The starting design is a 65-residue minibinder with four helices, set against the major sperm protein of the nematode Panagrellus redivivus. All structures and outcomes here are computed predictions of binding, not laboratory measurements.

Target sequence: MTSPRGSLRRSFITSTEFSVERRSLVSSYGEAATRAILVERFETKFPTPKNARTSAPPSMTRESFMPLTFPLTGMIEIVPKSSLVFNAPYDDKQLGRLKIMNTSGRAIGFAIKATNTKRLTITPDHGILQPKDSITIAVGCEAFRVGKDVRPDLLIVEWVSVPDGPSPTFRRLWLRQGDGRRKNITVLYNH

Starting design: MRKDLEKLVNLAFDPDKWRAAERELKRMVKKYPGLADNLLGLFRFINKEINGYDYDDEDLEFLKQ

Predicted starting complex, target first:
């Protein structure tokens, strides 16, 4: 006799164990209740001022005055495509590899974040890939104690077209200014 | 404000809608400038805790504008 619990997990169905580790409140009450709790707590702590005076005049920054032009961001390929696996024992540092390939005809800037920065190191964690070039990323897994359930981590790969112009140096801000893209790679820890 | 906040929170919970979430955050920062830092803090919290994405200070400064 099995009752389906959380019968539909839209964006998380293709993800492995990651959706379970995200928050304890969601596992207890579900996402809708958790969202309502966060809204209520925010309004309680930061009530909307009765005096609706705006205190911030419009400000012009150099970024807003001199916009960059971003071509449409092309595709990349990542190997492994979905999961990077480490194996026990975890009593010494291990090294994994993630390959990023720019399969498009335009240069891209990329950056990588890890959800567990104490355990995972990423080298390099950003750069520029010319058309058809690739780079191998070293993913270090620091030693850690396996005392109980070892939850998966994520590597979040972000990329964007290099904007038109002379600067070849990657700027993280491009991910927000341009047509930034994201892909998650799960980090699994076999016992 | 509740309606706006509900929309922002709903978008931020969905990792596939991160662009729409950022756009809604920018709109709310302009609509409620006295709460801008608080809205950015909530947004960062949700993204870190729900999706594992930790916005850095440079990202948040861009979204504040």
């Amino acid at each position: 006799m099995t009752s389906p619990r959380g019968s539909l997990r839209r964006s998380f169905i293709t993800s492995t164990e990651f959706s379970v580790e995200r928050r304890s409140l969601v596992s207890s009450y579900g996402e809708a209740a958790t969202r309502a709790i966060l809204v209520e707590r925010f309004e309680t702590k930061f009530p909307t001022p009765k005096n609706a005076r705006t205190s911030a005049p419009p400000s012009m920054t150099r970024e807003s005055f001199m916009p960059l032009t971003f071509p449409l961001t092309g595709m990349i390929e990542i190997v492994p495509k979905s999961s990077l696996v480490f194996n026990a024992p975890y009593d010494d540092k291990q090294l994994g590899r993630l390959k990023i390939m720019n399969t498009s005809g335009r240069a891209i800037g990329f950056a990588i974040k890890a959800t567990n920065t104490k355990r995972l190191t990423i080298t390099p964690d950003h750069g520029i890939l010319q058309p058809k070039d690739s780079i191998t990323i070293a993913v270090g897994c620091e030693a850690f104690r396996v005392g109980k359930d070892v939850r998966p981590d994520l590597l979040i790969v972000e990329w964007v077209s290099v904007p038109d112009g002379p600067s070849p140096t990657f700027r993280r801000l491009w991910l927000r200014q341009g047509d930034g893209r994201r892909k998650n790679i799960t980090v699994l820890y076999n016992h | 404000m509740r309606k706006d906040l509900e929309k922002l929170v709903n978008l931020a919970f969905d990792p596939d809608k991160w662009r729409a979430a950022e756009r809604e955050l920018k709109r709310m920062v302009k609509k409620y400038p006295g709460l801008a830092d608080n809205l950015l803090g909530l947004f960062r919290f949700i993204n870190k805790e729900i999706n594992g994405y930790d916005y850095d200070d440079e990202d948040l400064e861009f979204l504040k504008q």

The binder's first helix lies along a target helix, with binder L5, V9 and F13 covering a stretch that includes target R35, L38, V39 and F42. From the third helix, binder L39 and L42 also meet target F42, and binder I46 meets target L38. A more polar region lies toward the target's C-terminus. There binder R19 pairs with target D179, while binder E22, Y53, Y55, D56 and D59 engage a cluster of target arginines, R172, R176 and R182. Each mutant is compared with the baseline, meaning the best design so far, which at first is the starting design.

The first mutant carries F62Y, and the modelled interaction is essentially unchanged. Binder F62, in the fourth helix, rests against target L173, R176 and Q177, and tyrosine keeps the same partners. The shared aromatic ring probably does the work, with the added hydroxyl tolerated. The baseline keeps phenylalanine.

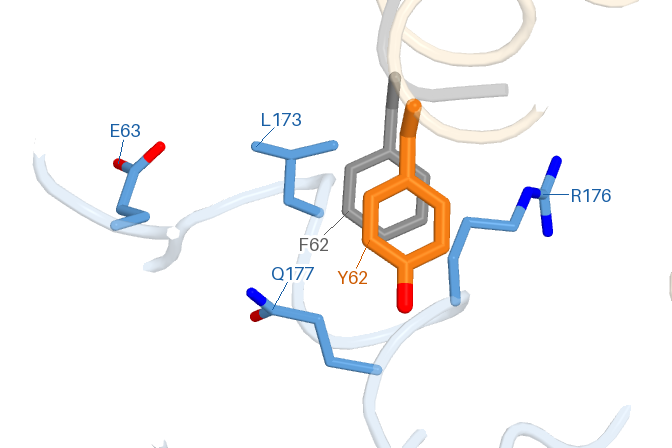
F62Y beside target L173, R176 and Q177, with the old side chain in gray, the new one in orange and target residues in blue. In every panel, a dashed line is a polar contact in that particular model; only those that persist from model to model count as bonds in the text.

With F13S, the modelled interface holds about level. The phenylalanine in the binder's first helix spreads across target E31, T34, R35 and L38, whereas the small serine reaches only R35. Binder F45 picks up a contact with target L38, which may offset the loss, although binder Q65 leaves target T61. A residue with many neighbours is evidently not always indispensable. The baseline stays as it is.

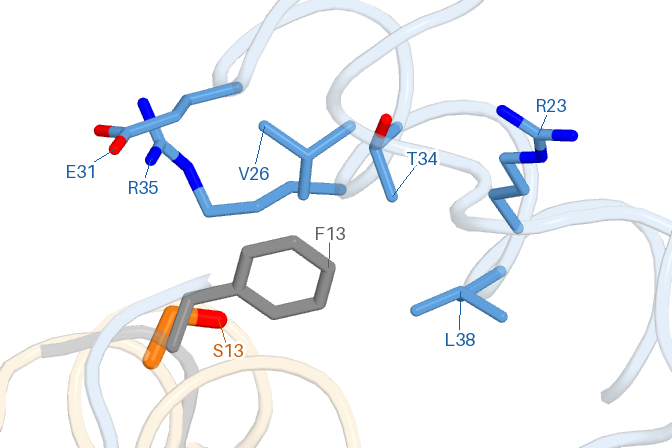
F13S with target E31, T34, R35 and L38.

Combining D14M, D16E, Y53F and D54S makes the modelled interaction much weaker, and the binder can no longer be placed with confidence. All are loop positions. In the baseline, binder D14 and D16 have no lasting target contact, and D54 only grazes target K113. Binder Y53, however, nestles against target K113, I156, E158 and R182 and hydrogen-bonds to E158, R172 and R176. Phenylalanine lacks the hydroxyl that such bonding would use, making Y53F the leading suspect, but the other substitutions could disturb the loops. The set is dropped.

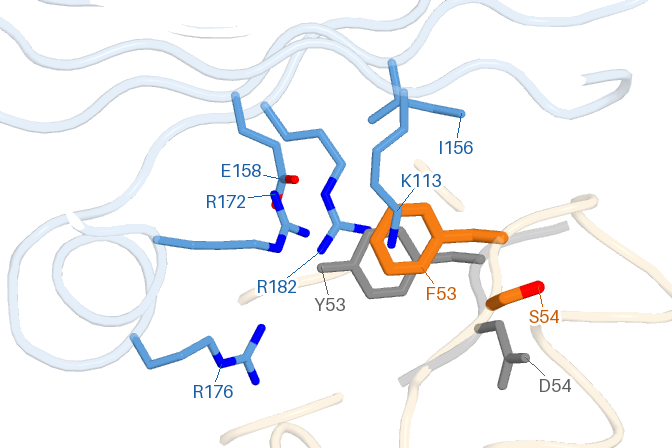
Y53F and D54S among target K113, E158, R172, R176 and R182.

Under R19A, the modelled interface deteriorates. Binder R19, in the second helix, forms a salt bridge with target D179 and a hydrogen bond to the backbone of target G180, despite lying near the like charge of target R181. Alanine's methyl group can supply neither bond, and the mutant's pose is uncertain. The attractions seem to outweigh the nearby repulsion, and arginine stays in the baseline.

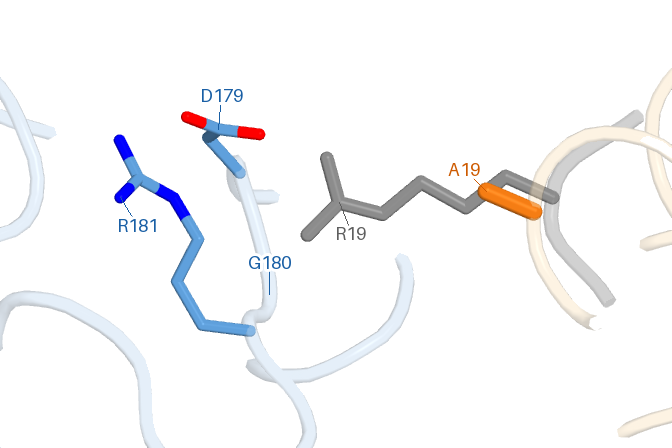
R19A next to target D179, G180 and R181.

The pair L35F and K48R gives a weaker modelled interaction. Binder L35, in a loop, only brushes target F46, while the larger phenylalanine lies against target F46, T48 and P49. Position 48, in the binder's third helix, has no sustained target contact as either lysine or arginine. Binder Q65 loses target T61, but the contacts offer no clear explanation, and either substitution could be responsible. Added packing does not guarantee a gain, and neither change is kept.

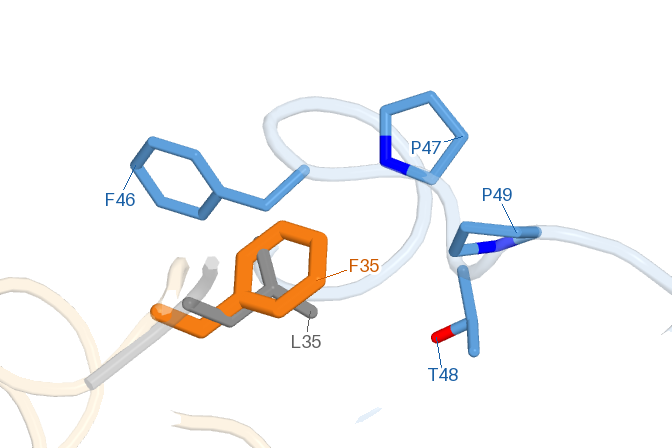
L35F beside target F46, T48 and P49.

Introducing E58P causes the modelled interface to deteriorate sharply, leaving no reliable pose. Binder E58 makes only glancing contact with target L173, so little direct packing is at stake. It belongs, though, to the fourth helix, which presents binder D59 and F62 to the target. Proline restricts the backbone and has no amide hydrogen, so it may distort this segment. It also removes a negative charge near the target's arginines. The baseline retains glutamate.

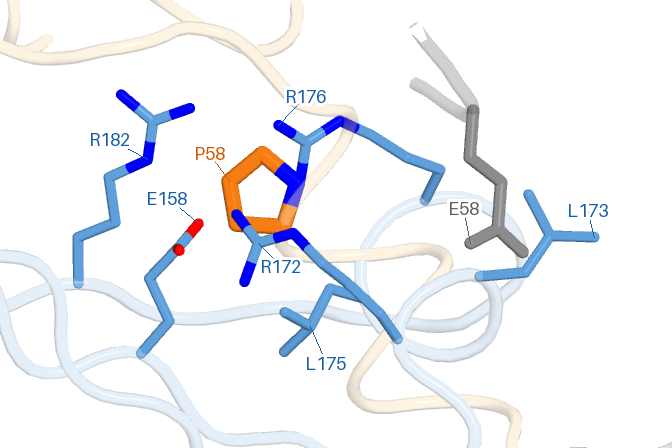
E58P, laid onto the earlier design's pose, near target R172, L173 and R176.

When R2T and K30R are made together, the modelled interaction gets stronger. Binder R2, at the start of the first helix, lies against target V39 and E43 and forms a salt bridge with E43. Threonine gives up that bridge and the V39 contact, but keeps a backbone hydrogen bond to E43 and adds a side-chain one. Binder L5 now reaches target E43 too, while binder Q65 loses target T61. Position 30, in the second helix, stays off the target with either side chain. A short hydroxyl-bearing residue may suit the helix end, although the two effects cannot be separated. This mutant becomes the baseline.

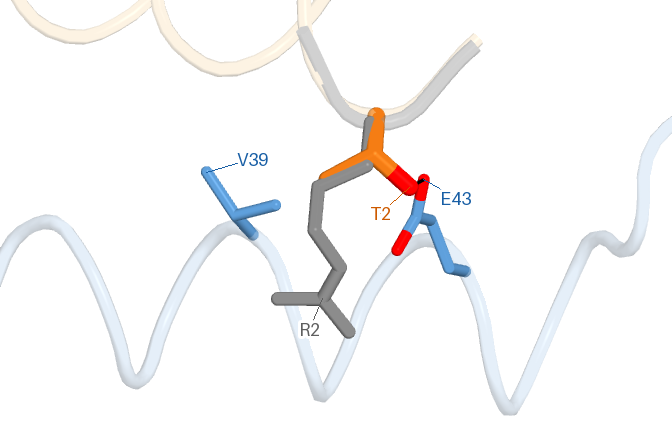
R2T with target V39 and E43.

The next mutant carries E6I, R19K, D59E and F62Y, and the modelled interface improves. Binder I6 meets target V39 as glutamate did, but offers a nonpolar partner for a nonpolar residue. Binder K19 preserves the bonds to target D179 and G180 that alanine could not make. Binder E59, longer than aspartate by a methylene, keeps the salt bridges to target R172 and R176 and also lies against R172. Binder Y62 retains the ring's contacts.

These features apparently outweigh the loss of binder M1's contact with target F42 and of binder E22's bridge to target R182. F62Y was neutral alone, which points toward the other substitutions without singling one out. All four enter the baseline.

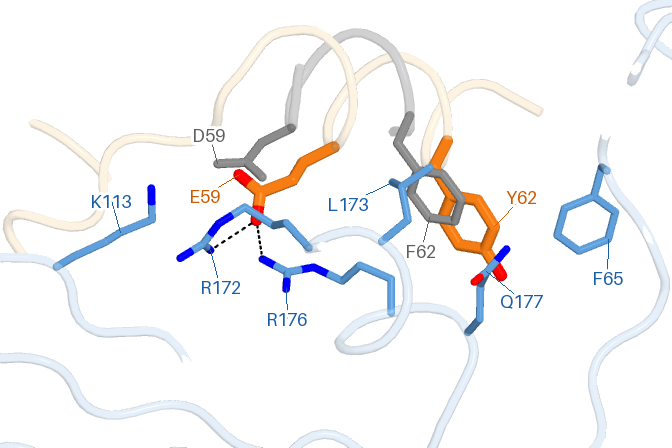
F62Y and D59E with target F65, R172, L173, R176 and Q177.

K48I, made alone, strengthens the modelled interaction. Neither lysine nor isoleucine at this third-helix position holds a contact with the target. The gains appear elsewhere: binder M1 against target F42, binder N38 against target I13, and binder Y55 against target R176. The effect is therefore probably indirect. Isoleucine may settle the binder's own packing, or it may help by removing a positive charge, which the earlier K48R retained, from a binder facing an arginine-rich target. I48 joins the baseline.

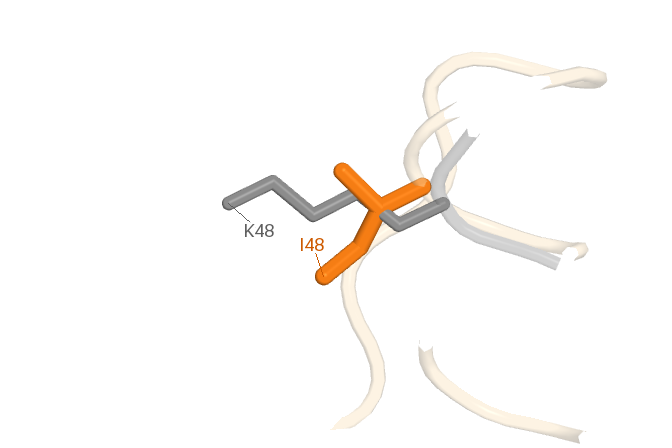
K48I, with no target residue close enough to be drawn.

T2R together with N51H leaves the modelled interaction about where it was. The restored arginine regains target V39 and the salt bridge to target E43, at the expense of threonine's hydrogen bonds. Binder H51, in the third helix, skims target T115 and I156, where asparagine skimmed only T115. Binder K19 gains packing with target D179, while binder L5, D37 and Q65 each give up a contact. Both ways of engaging E43 seem workable, which cautions against crediting the earlier gain to threonine alone. The baseline is unchanged.

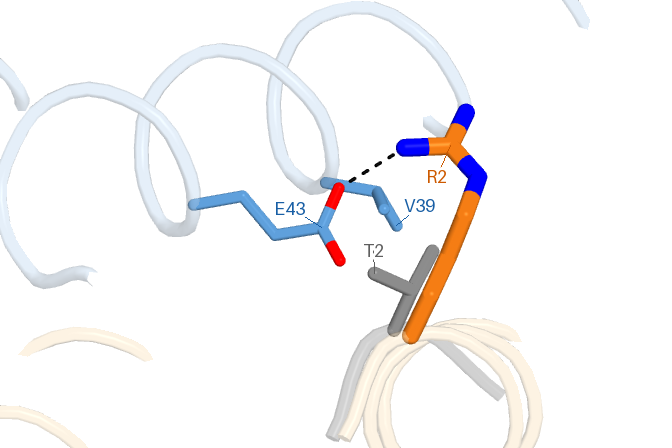
T2R beside target V39 and E43.

For N51H on its own, the modelled interface is likewise little altered. Histidine again makes only fleeting contact with target T115 and I156. Binder Y55 gains a hydrogen bond to target R176, while binder E49 and Q65 lose their packing with target R22 and R62, respectively. This peripheral position appears to accept a modest polar ring without benefit, and asparagine is kept.

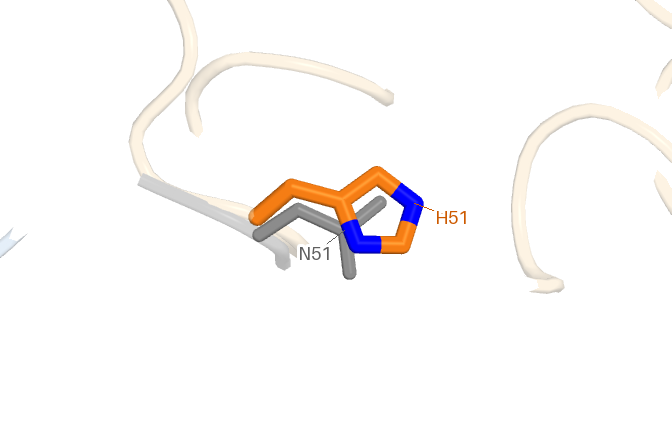
A close-up of N51H, with no target residue within drawing range.

With T2K, K3E, I50K and E59D, the modelled interaction becomes far weaker. Binder K2 touches target V39 and E43 but lacks threonine's side-chain hydrogen bond, and position 3 stays clear of the target. Binder D59 keeps its bridges to target R172 and R176 but loses glutamate's packing against them. Binder K50 exchanges isoleucine's slight contact with target R22 for a salt bridge to target E31. Other contacts shift as well, with binder N38 leaving target I13 and binder E49 leaving target R22. The new salt bridge does not rescue the combination, which is discarded.

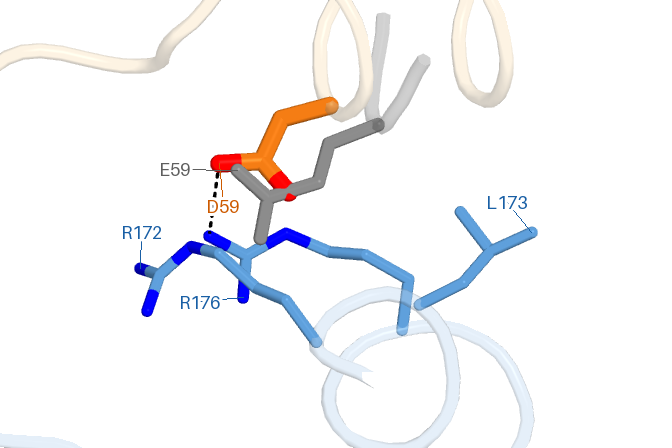
E59D next to target R172, L173 and R176.

Taken alone, I50K also makes the modelled interface deteriorate severely. Here the lysine, in the binder's third helix, scarcely reaches target E31. Binder L42 gains target L38, but binder D37, N38 and E61 lose target S11, I13 and F65, respectively. Isoleucine may help seat this helix, and a positive charge may be unwelcome near target R22. This substitution could be enough to explain the preceding result, so the others in that mutant remain unjudged. I50 stays.

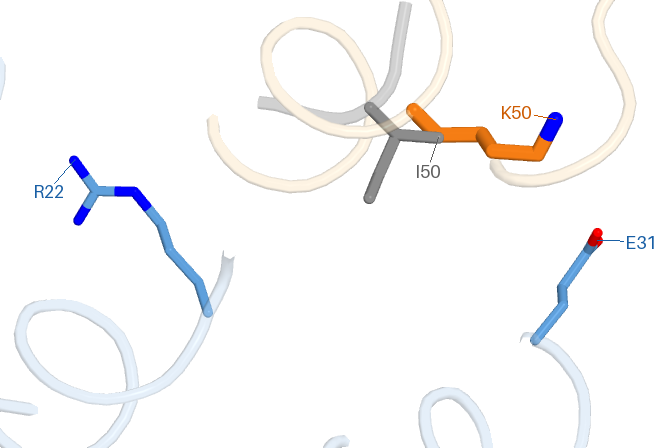
I50K with target R22 and E31.

Pairing N10Q with Y62R weakens the modelled interaction greatly, and no dependable pose emerges. In the current baseline, binder N10 in the first helix has only marginal contact with target R35, and glutamine is a conservative replacement. Binder Y62 lies against target F65, L173, R176 and Q177. Arginine would replace that ring with a positive charge beside target R176, making it the likelier cause, though this pair cannot establish that. Neither is carried forward.

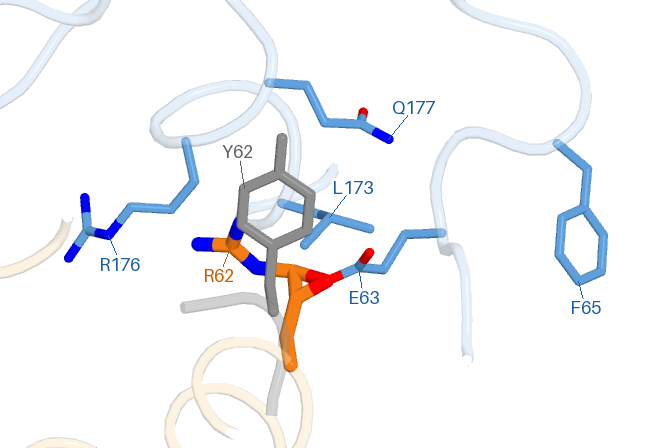
Y62R among target F65, L173, R176 and Q177.

The modelled interface deteriorates markedly with N51F and L60I. Binder F51 merely skims target T115 and I156, much as histidine did. In the fourth helix, binder L60 rests on target F12, a contact that isoleucine fails to hold. Binder L40 also leaves target F12, and binder D37 and N38 leave target S11 and I13. Isoleucine branches closer to the backbone than leucine and may fit this patch poorly, although a cost from F51 cannot be excluded. The baseline keeps N51 and L60.

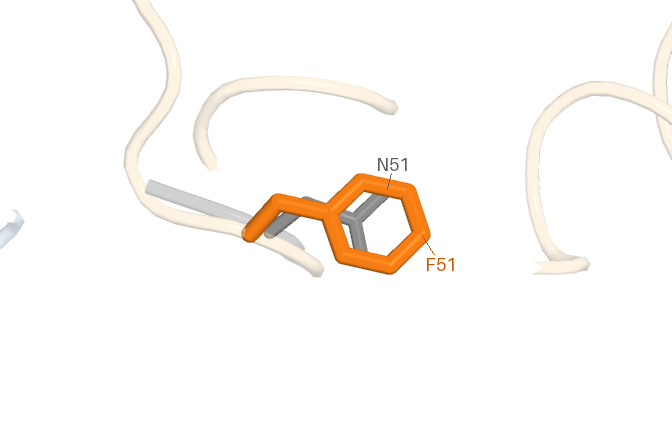
N51F, shown without target residues because none is near enough.

Y62K by itself yields a much weaker modelled interaction, with the binder's placement uncertain. Lysine removes the ring that lay against target F65, L173, R176 and Q177 and brings a like charge toward R176. Phenylalanine and tyrosine both serve here, while the lysine mutant and the arginine-containing mutant both fare badly. The site therefore appears to prefer an uncharged aromatic side chain, and Y62 is retained.

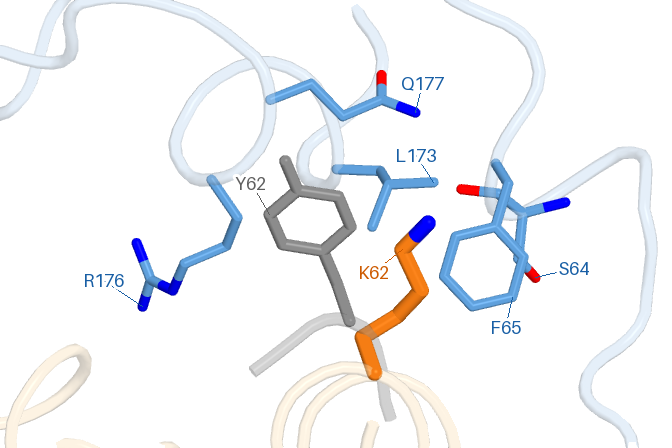
Y62K near target F65, L173, R176 and Q177.

The best design overall is the baseline reached with K48I. It carries R2T, E6I, R19K, K30R, K48I, D59E and F62Y. Its interface is predicted with confidence, and its modelled interaction is far stronger than that of the starting design.

Final design: MTKDLIKLVNLAFDPDKWKAAERELKRMVRKYPGLADNLLGLFRFINIEINGYDYDDEELEYLKQ

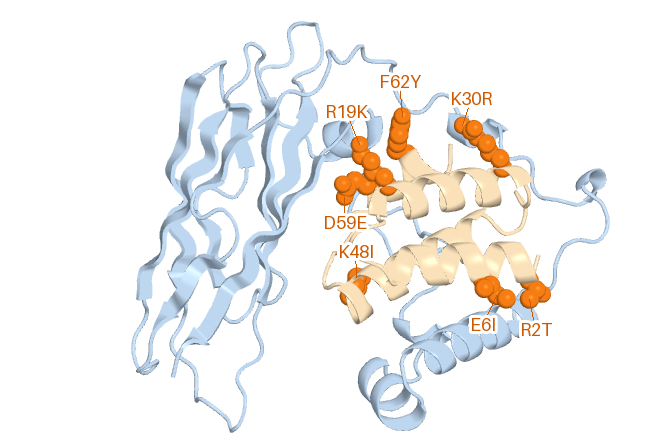
The whole final complex, with the target in pale blue, the binder in pale orange and the side chains that differ from the start as orange spheres.

For this target, the predictions favor a binder that joins nonpolar packing to well-placed charges. Binder L5, I6, V9, L39, L42, F45 and I46 cover the surface around target L38, V39 and F42, while binder L40 and L60 cover target F12. At the edge, either threonine or arginine at binder position 2 can engage target E43. The target's arginines are met by acidic binder residues, E22, E58 and E59, and by the hydrogen-bonding Y53. The clearest preferences are for a positive hydrogen-bond donor at binder position 19, facing target D179 and G180, and an aromatic ring at position 62. Isoleucine is favored over lysine at binder positions 48 and 50, despite little direct contact.

The predictions argue against alanine at binder position 19, proline at 58 and lysine at 50 or 62. Arginine at 62, loss of the Y53 hydroxyl and isoleucine at 60 also look risky, though each was tried only alongside other substitutions.